The target was a His-Me finger endonuclease from Homburgvirus, or possibly one domain of it. The binding site centered on target residues Arg72 to Leu79, which run from the end of a helix into a loop. Around them lay Thr14, Arg17 and Arg26, and a patch extending from Leu96 to Tyr101.

Target sequence: MAKARDILDAKKWTEIRDFRRYSINRDGEVANNITGHLLKVSFAPRLGYTVKLVDDTSNLQQVVKLADLLARTFVPSVLGATQVVFIDGDKKNLDLNNLEYRL

Starting design, a helical minibinder of 66 residues: SNNVQYRIYIRQLKEYIEQNGITSPEAIREFLEEQRKELRRSPFPEDVKEKFLEVIDQFEREVLGQ

A model of the two together, with the target as the first chain:
């Protein structure tokens, strides 16, 4: 607990809703809260960057888009817009300023 | 700072106000207070909430001519 908390204090980590075993930071790194290890990030042309997370409810591993995790965690929107797009069209550009919620 | 996300959020506020015909100062204040309530109860990090509450406050001052 104290050692994992020390790591989280060095970077601003936020627990991921529905995937509470994991935390994410604004740089798009995802960490396992129990082991302290960073997850491997994969890239697929259709999906962009992804990570494999175990869902709290189903307890099944899911492939999740990193852009969706970043936007869900750090990007408020009006009207409950849910579709995340890349403003410059580059799926490799995960800067928070390049992510926009749309209806 | 220079966050595109603040500009996008402001655009969304303007679009909602225009599309729903929210024209009186009282109606604008009521709409913005609802946005504040939703943001305060959200799971976003505290620093994100604080910054976007400031954005709402600035928008309100600009629109209502403070």
């Amino acid at each position: 607990m104290a050692k994992a908390r020390d790591i989280l204090d060095a970077k601003k980590w936020t627990e991921i809703r529905d995937f509470r075993r994991y935390s994410i930071n604004r740089d798009g790194e995802v960490a396992n809260n129990i082991t302290g290890h960073l997850l491997k990030v994969s890239f697929a042309p259709r999906l962009g960057y992804t990570v494999k997370l175990v869902d709290d409810t189903s307890n099944l591993q899911q492939v999740v888009k990193l852009a969706d995790l970043l936007a869900r965690t750090f990007v408020p929107s009006v009207l409950g817009a849910t579709q995340v797009v890349f403003i410059d069209g580059d799926k490799k550009n995960l800067d928070l300023n390049n992510l926009e919620y749309r209806l | 700072s220079n966050n595109v996300q603040y500009r996008i959020y402001i655009r969304q506020l303007k679009e909602y106000i225009e599309q729903n015909g929210i024209t009186s100062p009282e109606a604008i204040r009521e709409f913005l207070e609802e946005q504040r309530k939703e943001l305060r109860r959200s799971p976003f990090p505290e620093d994100v909430k604080e910054k976007f509450l400031e954005v709402i406050d600035q928008f309100e001052r600009e629109v209502l001519g403070q």

All structures and binding outcomes here were predicted from models of the interface, and none was measured. Each mutant of the binder was compared with the parent, meaning the best design up to that point.

The first mutation, I8Q, was predicted to be neutral. In the binder's first helix, Gln8 lay against target Glu100 just as Ile8 had, although binder Gln5 lost its hydrogen bonds to the backbone of target Leu96 and Leu99. The position apparently tolerated a polar side chain, and the starting design remained the parent.

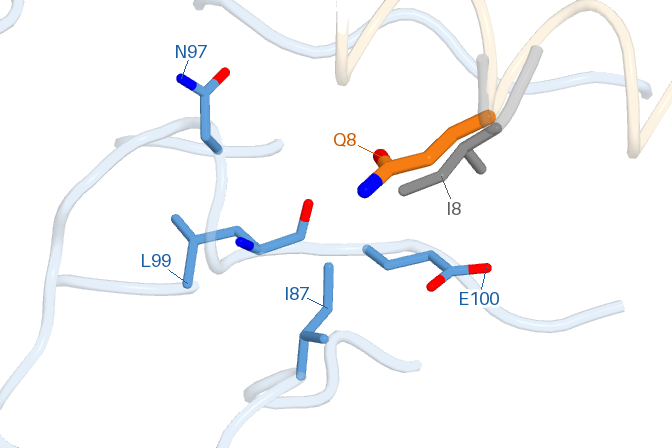
I8Q near target Ile87, Asn97, Leu99 and Glu100, with the old side chain gray, the new one orange and target residues blue. In every panel, a dashed line is a polar contact in that particular model; some don't hold up in repeat predictions, and the text doesn't count them.

F52L was predicted to be deleterious. From the third helix, Phe52 had packed against target Pro76, whereas the leucine mutant could not be placed on the target with confidence. Aromatic rings stack well against proline, and the smaller leucine may have been a poor substitute.

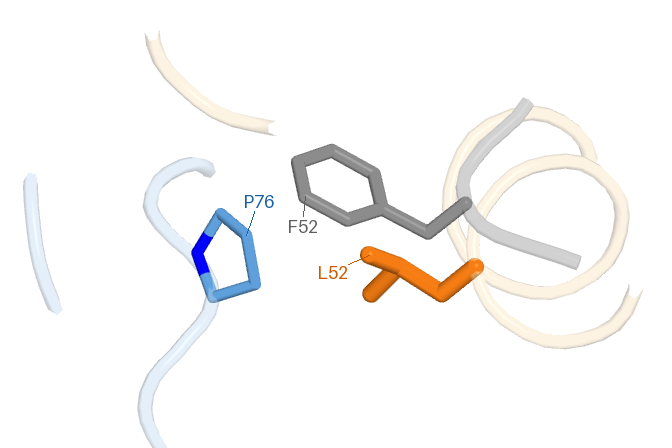
F52L beside target Pro76.

The double mutant I8N/L39Y underperformed in silico. Ile8 had touched target Glu100, and Leu39, in the second helix, had touched target Pro76. No reliable arrangement emerged for the mutant. Asparagine might have been too short or tyrosine too bulky, but their effects could not be separated.

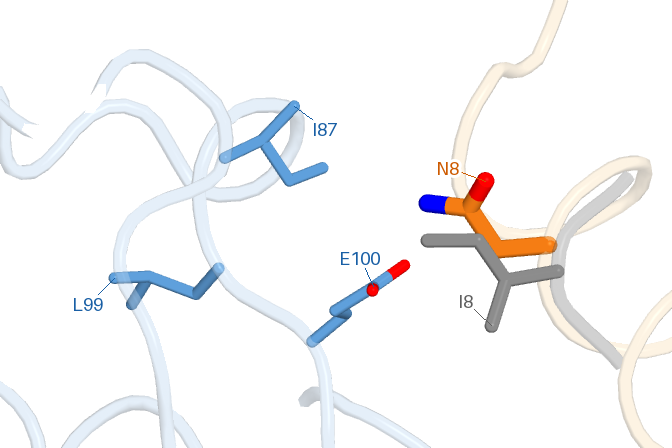
I8N with target Ile87, Leu99 and Glu100.

With F44M, P45F and F52E together, computed binding went down sharply. In the binder's loop, Phe44 had covered target Thr73 through Pro76, and Pro45 had met target Thr14 and Phe74. The mutant, whose binding mode was uncertain, gave up both of these residues and put a charge in place of the ring beside target Pro76. Any of these changes could have disrupted the largely nonpolar packing.

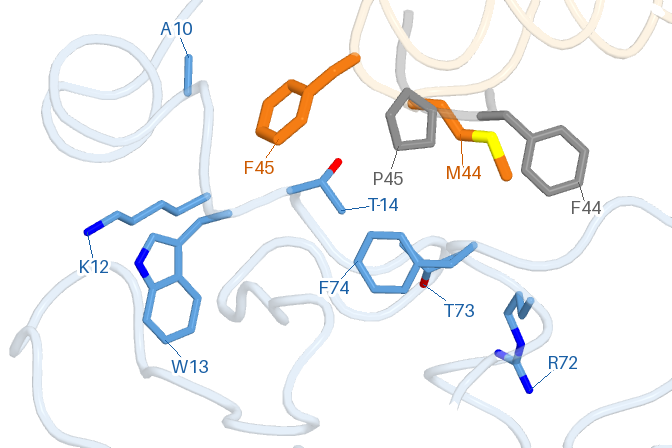
F44M and P45F near target Thr14, Arg72, Thr73 and Phe74.

Q35L was predicted to destabilize the complex severely. Gln35, in the second helix, had only grazed target Val78, and the mutant had no dependable docked structure. So small a contact did not explain so large an effect.

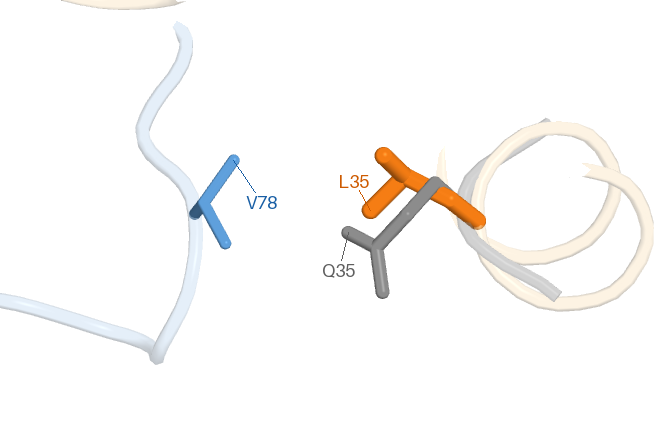
Q35L laid onto the earlier design's pose, beside target Val78.

The V48W mutant was predicted to bind much more weakly. Val48, in the third helix, had rested against target Pro76. The model could not settle the mutant's position, plausibly because a space suited to valine could not hold tryptophan's large ring system.

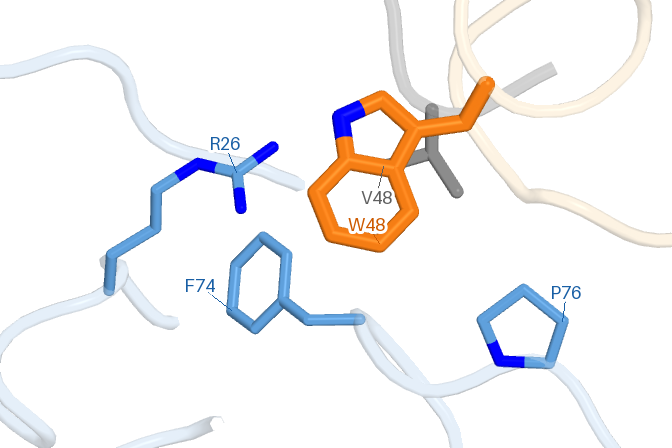
V48W among target Arg26, Phe74 and Pro76.

Computed binding went down with Y16D. Tyr16, in the first helix, had packed against target Leu79, and the mutant's placement was unclear. A short, charged aspartate would offer little to a leucine side chain, which probably accounted for the loss.

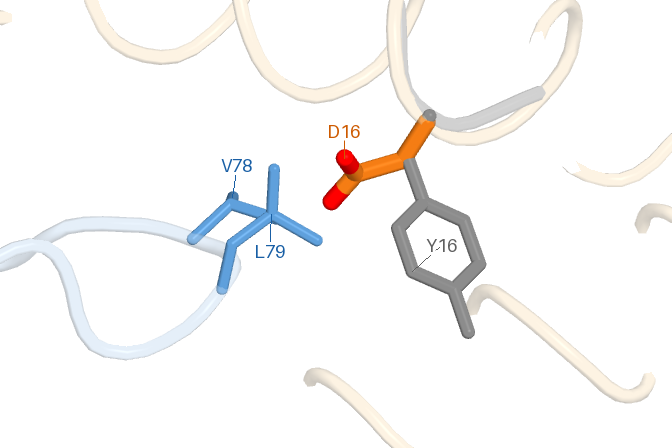
Y16D laid onto the earlier design's pose, near target Val78 and Leu79.

The combination N2K/N3D/R11M was predicted to be deleterious. Near the binder's amino terminus, Asn2 had brushed target Asn97 and Asn3 had made no lasting contact, but Arg11 had formed a salt bridge with target Glu100. No trustworthy complex was obtained. Methionine cannot make that salt bridge, so R11M was the likeliest cause, though it was not tested alone.

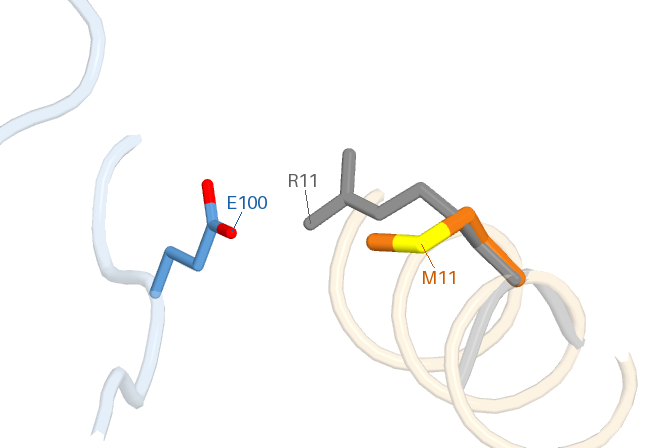
R11M laid onto the earlier design's pose, opposite target Glu100.

V4T was predicted to be beneficial, and this mutant became the parent. At the start of the first helix, Thr4 packed against target Asn97 as Val4 had. Threonine keeps valine's branched shape while replacing a methyl group with a hydroxyl, which may have suited this polar neighbor. No new hydrogen bond to the target appeared, however.

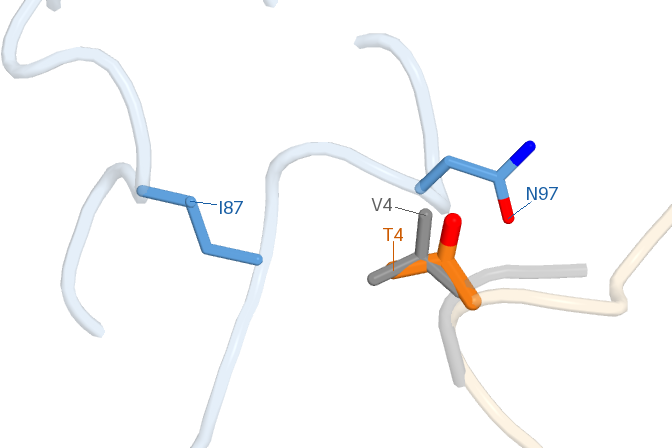
V4T near target Ile87 and Asn97.

F44Y left computed binding about the same, so the parent was retained. Tyr44 kept the phenylalanine's contacts with target Thr73, Val75 and Pro76 but lost the one with target Phe74. The added hydroxyl seemed to be accommodated without offering any advantage.

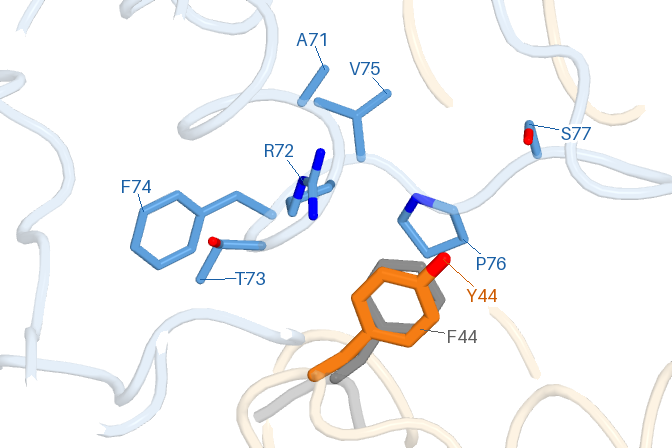
F44Y along target Ala71 through Ser77.

The V48N/F52Y mutant was predicted to bind more weakly. Asn48 traded valine's packing on target Pro76 for hydrogen bonds to target Arg26 and the backbone of target Phe74. Tyr52 stayed against that proline, while binder Pro43 lost contact with target Arg17. The new hydrogen bonds may not have repaid the lost packing and the cost of stripping water from polar groups.

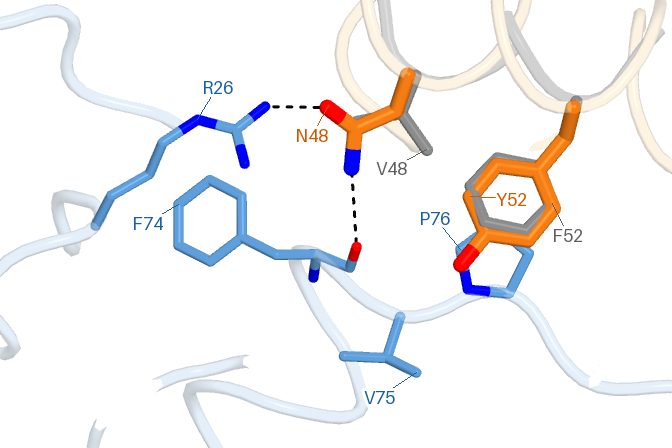
V48N and F52Y with target Arg26, Phe74, Val75 and Pro76.

Pairing P43A with F44Y was predicted to be neutral, and neither mutation was kept. Pro43 had packed against target Arg17, whereas Ala43 only skimmed target Thr14. Tyr44 behaved as it had alone, suggesting that the proline's contact contributed little.

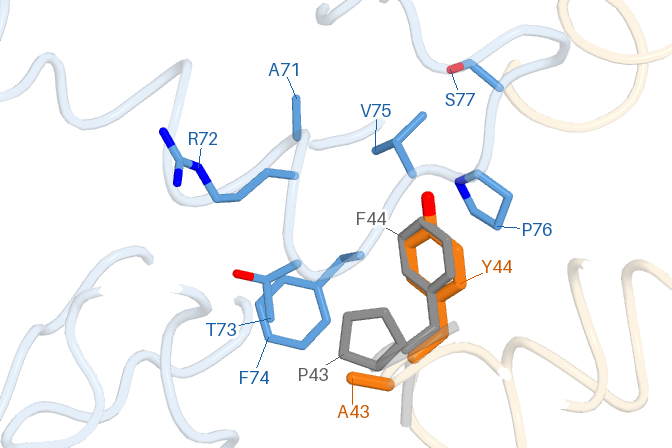
F44Y and P43A, shown with target Ala71 through Ser77.

The triple mutant Y9F/E38H/P43A underperformed in silico. In the first helix, Phe9 preserved the tyrosine's packing on target Pro76, Ser77 and Val78. His38 reached target Leu79, where Glu38 had made no steady contact, and Ala43 loosened the contact with target Arg17. Because P43A had been tolerated alongside F44Y, suspicion fell on the other two mutations.

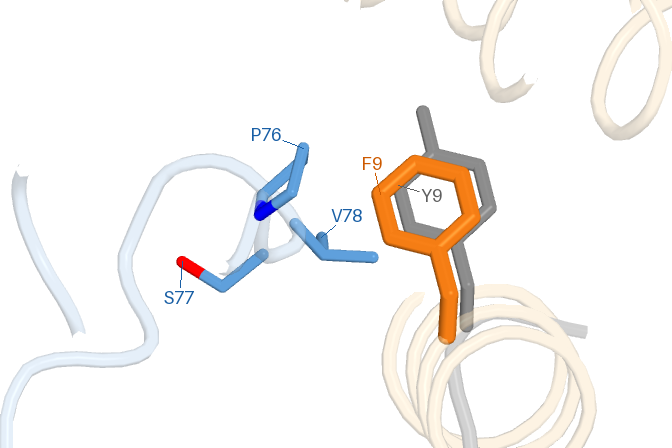
Y9F against target Pro76, Ser77 and Val78.

Together, Q19K, L39I and F44Y were predicted to stabilize the complex, and all were carried forward. Position 19 made no persistent target contact before or after. Ile39 lost the leucine's contact with target Pro76, and Tyr44 touched target Thr73 and Pro76 but no longer Phe74 or Val75. Meanwhile, binder Phe31 gained a contact with target Val78. The second helix may have settled differently, but no single mutation could be credited.

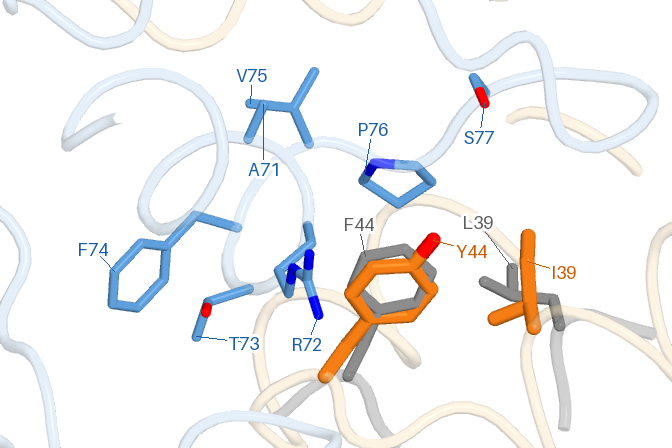
F44Y and L39I near target Ala71 through Ser77.

Y9R/Q12S was predicted to be strongly deleterious. Tyr9 had lain along target Pro76 to Val78, while Gln12 had packed on target Val78 and hydrogen bonded to the backbone of target Val78 and Tyr101. The mutant's orientation could not be established. Arginine would bring charge to a mostly nonpolar surface, and serine was probably too short to bridge those backbone groups.

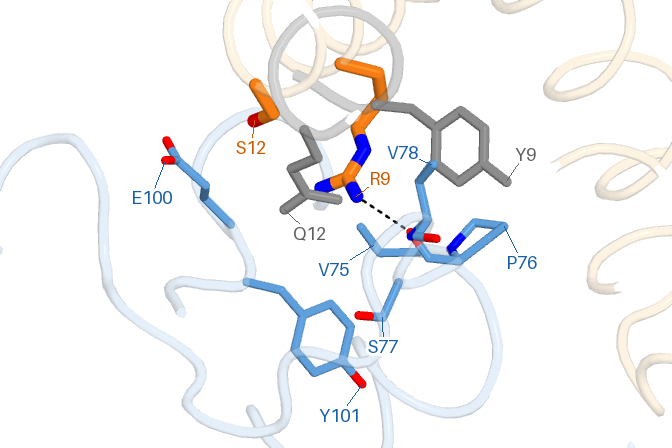
Y9R and Q12S with target Val75 through Val78, Glu100 and Tyr101.

Computed binding went up with S42G/F52Y, which became the new parent. In the loop, Gly42 lightly touched target Arg17, whereas Ser42 had made no stable contact. Tyr52 preserved the aromatic packing on target Pro76. Binder Ile39 also reached that proline, and binder Pro45 gained target Thr73. Glycine's flexibility may have let the loop fit more closely, although neither mutation was isolated. The result also pointed to V48N as the likelier liability in the earlier V48N/F52Y mutant.

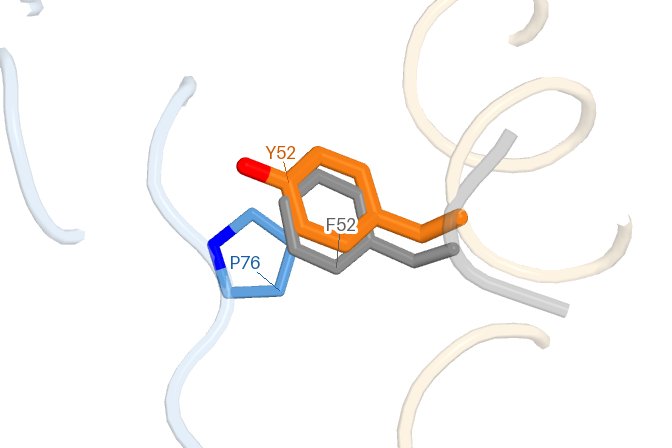
F52Y beside target Pro76.

The N2I/I8Q/Y44L mutant underperformed by a wide margin in silico and lacked a well-defined binding mode. Asn2 had scarcely met target Asn97, Ile8 had packed on target Glu100, and Tyr44 had covered target Thr73 and Pro76. Since I8Q had been neutral in the starting design, losing the ring at position 44 was a plausible cause, though N2I could not be excluded.

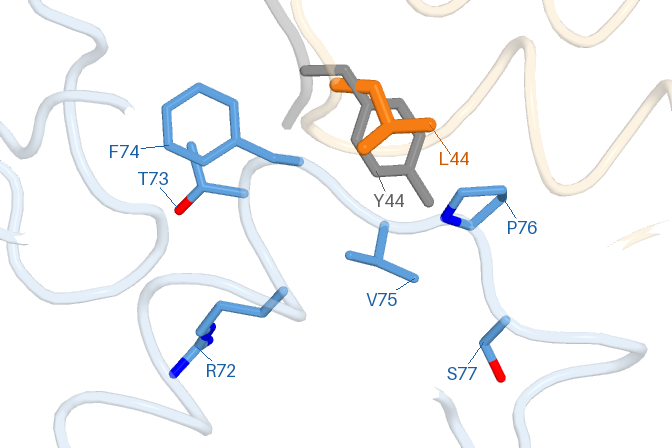
Y44L along target Arg72 through Ser77.

Y9F on its own was predicted to destabilize the complex. Phe9 packed against target Pro76, Ser77 and Val78 just as Tyr9 had, so the contacts did not explain the difference. The tyrosine hydroxyl nevertheless appeared to matter, consistent with the earlier result for Y9F/E38H/P43A.

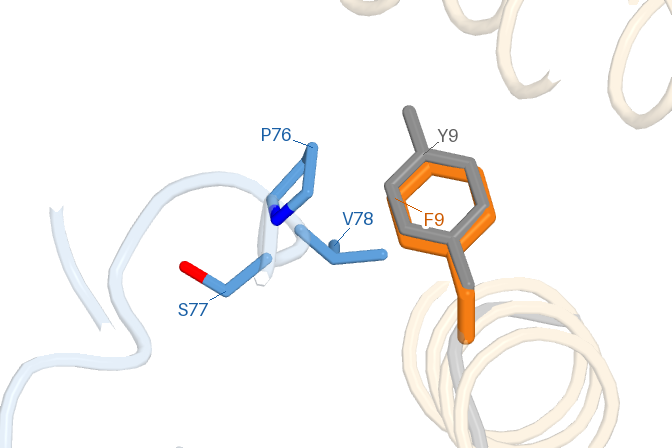
Y9F with target Pro76, Ser77 and Val78.

The L13Q/Q35W/G42W mutant was predicted to bind far more weakly, and its position on the target was unresolved. Leu13, in the first helix, had packed on target Val78, while Gln35 and Gly42 had lightly touched target Val78 and Arg17, respectively. A nonpolar contact residue became polar, and the tryptophans may have crowded the interface, but the blame could not be apportioned.

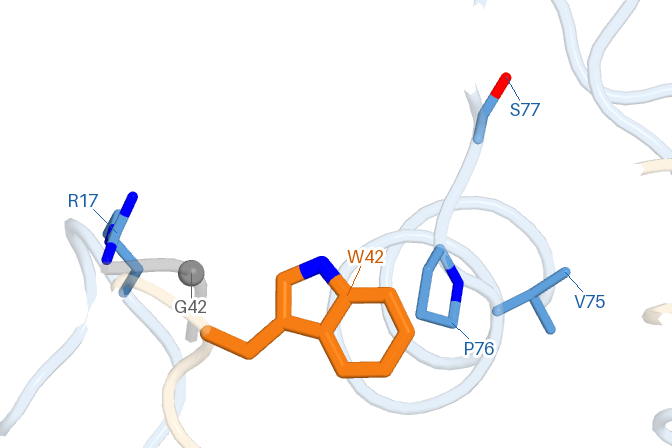
G42W laid onto the earlier design's pose, near target Arg17 and Val75 through Ser77.

The best design overall carried V4T, Q19K, L39I, S42G, F44Y and F52Y. It had a confidently modeled interface and far outperformed the starting design in silico.

Final sequence: SNNTQYRIYIRQLKEYIEKNGITSPEAIREFLEEQRKEIRRGPYPEDVKEKYLEVIDQFEREVLGQ

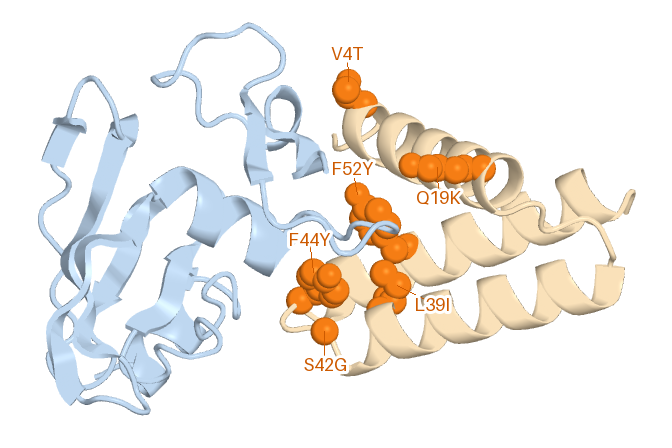
The whole final complex, with the target pale blue, the binder pale orange and side chains that differ from the start shown as orange spheres.

The predictions favored a binder that enclosed target Pro76 and Val78 with closely fitting, largely nonpolar side chains. Around the proline, this meant tyrosine at binder position 9, phenylalanine or tyrosine at 44 and 52, a compact valine at 48, and an aliphatic residue at 39. Binder Leu13, Tyr16 and Phe31 covered target Val78, with Tyr16 extending to target Leu79, while binder Pro45 packed on target Thr14, Thr73 and Phe74.

Polar contacts framed this core in the favored model. Binder Gln12 hydrogen bonded to the target backbone, and binder Arg11 and Asp47 formed salt bridges with target Glu100 and Arg26, respectively. Threonine was preferred over valine at binder position 4, beside target Asn97, and glycine at 42 belonged to a favorable pair.

The predictions argued against removing the Tyr9 hydroxyl, replacing the ring at 52 with leucine, placing aspartate at 16 or tryptophan at 48, and exchanging Gln35 for leucine. Less directly, they discouraged losing the ring at 44, shortening Gln12, removing the charge at 11, or trading the packing on target Pro76 for hydrogen bonds.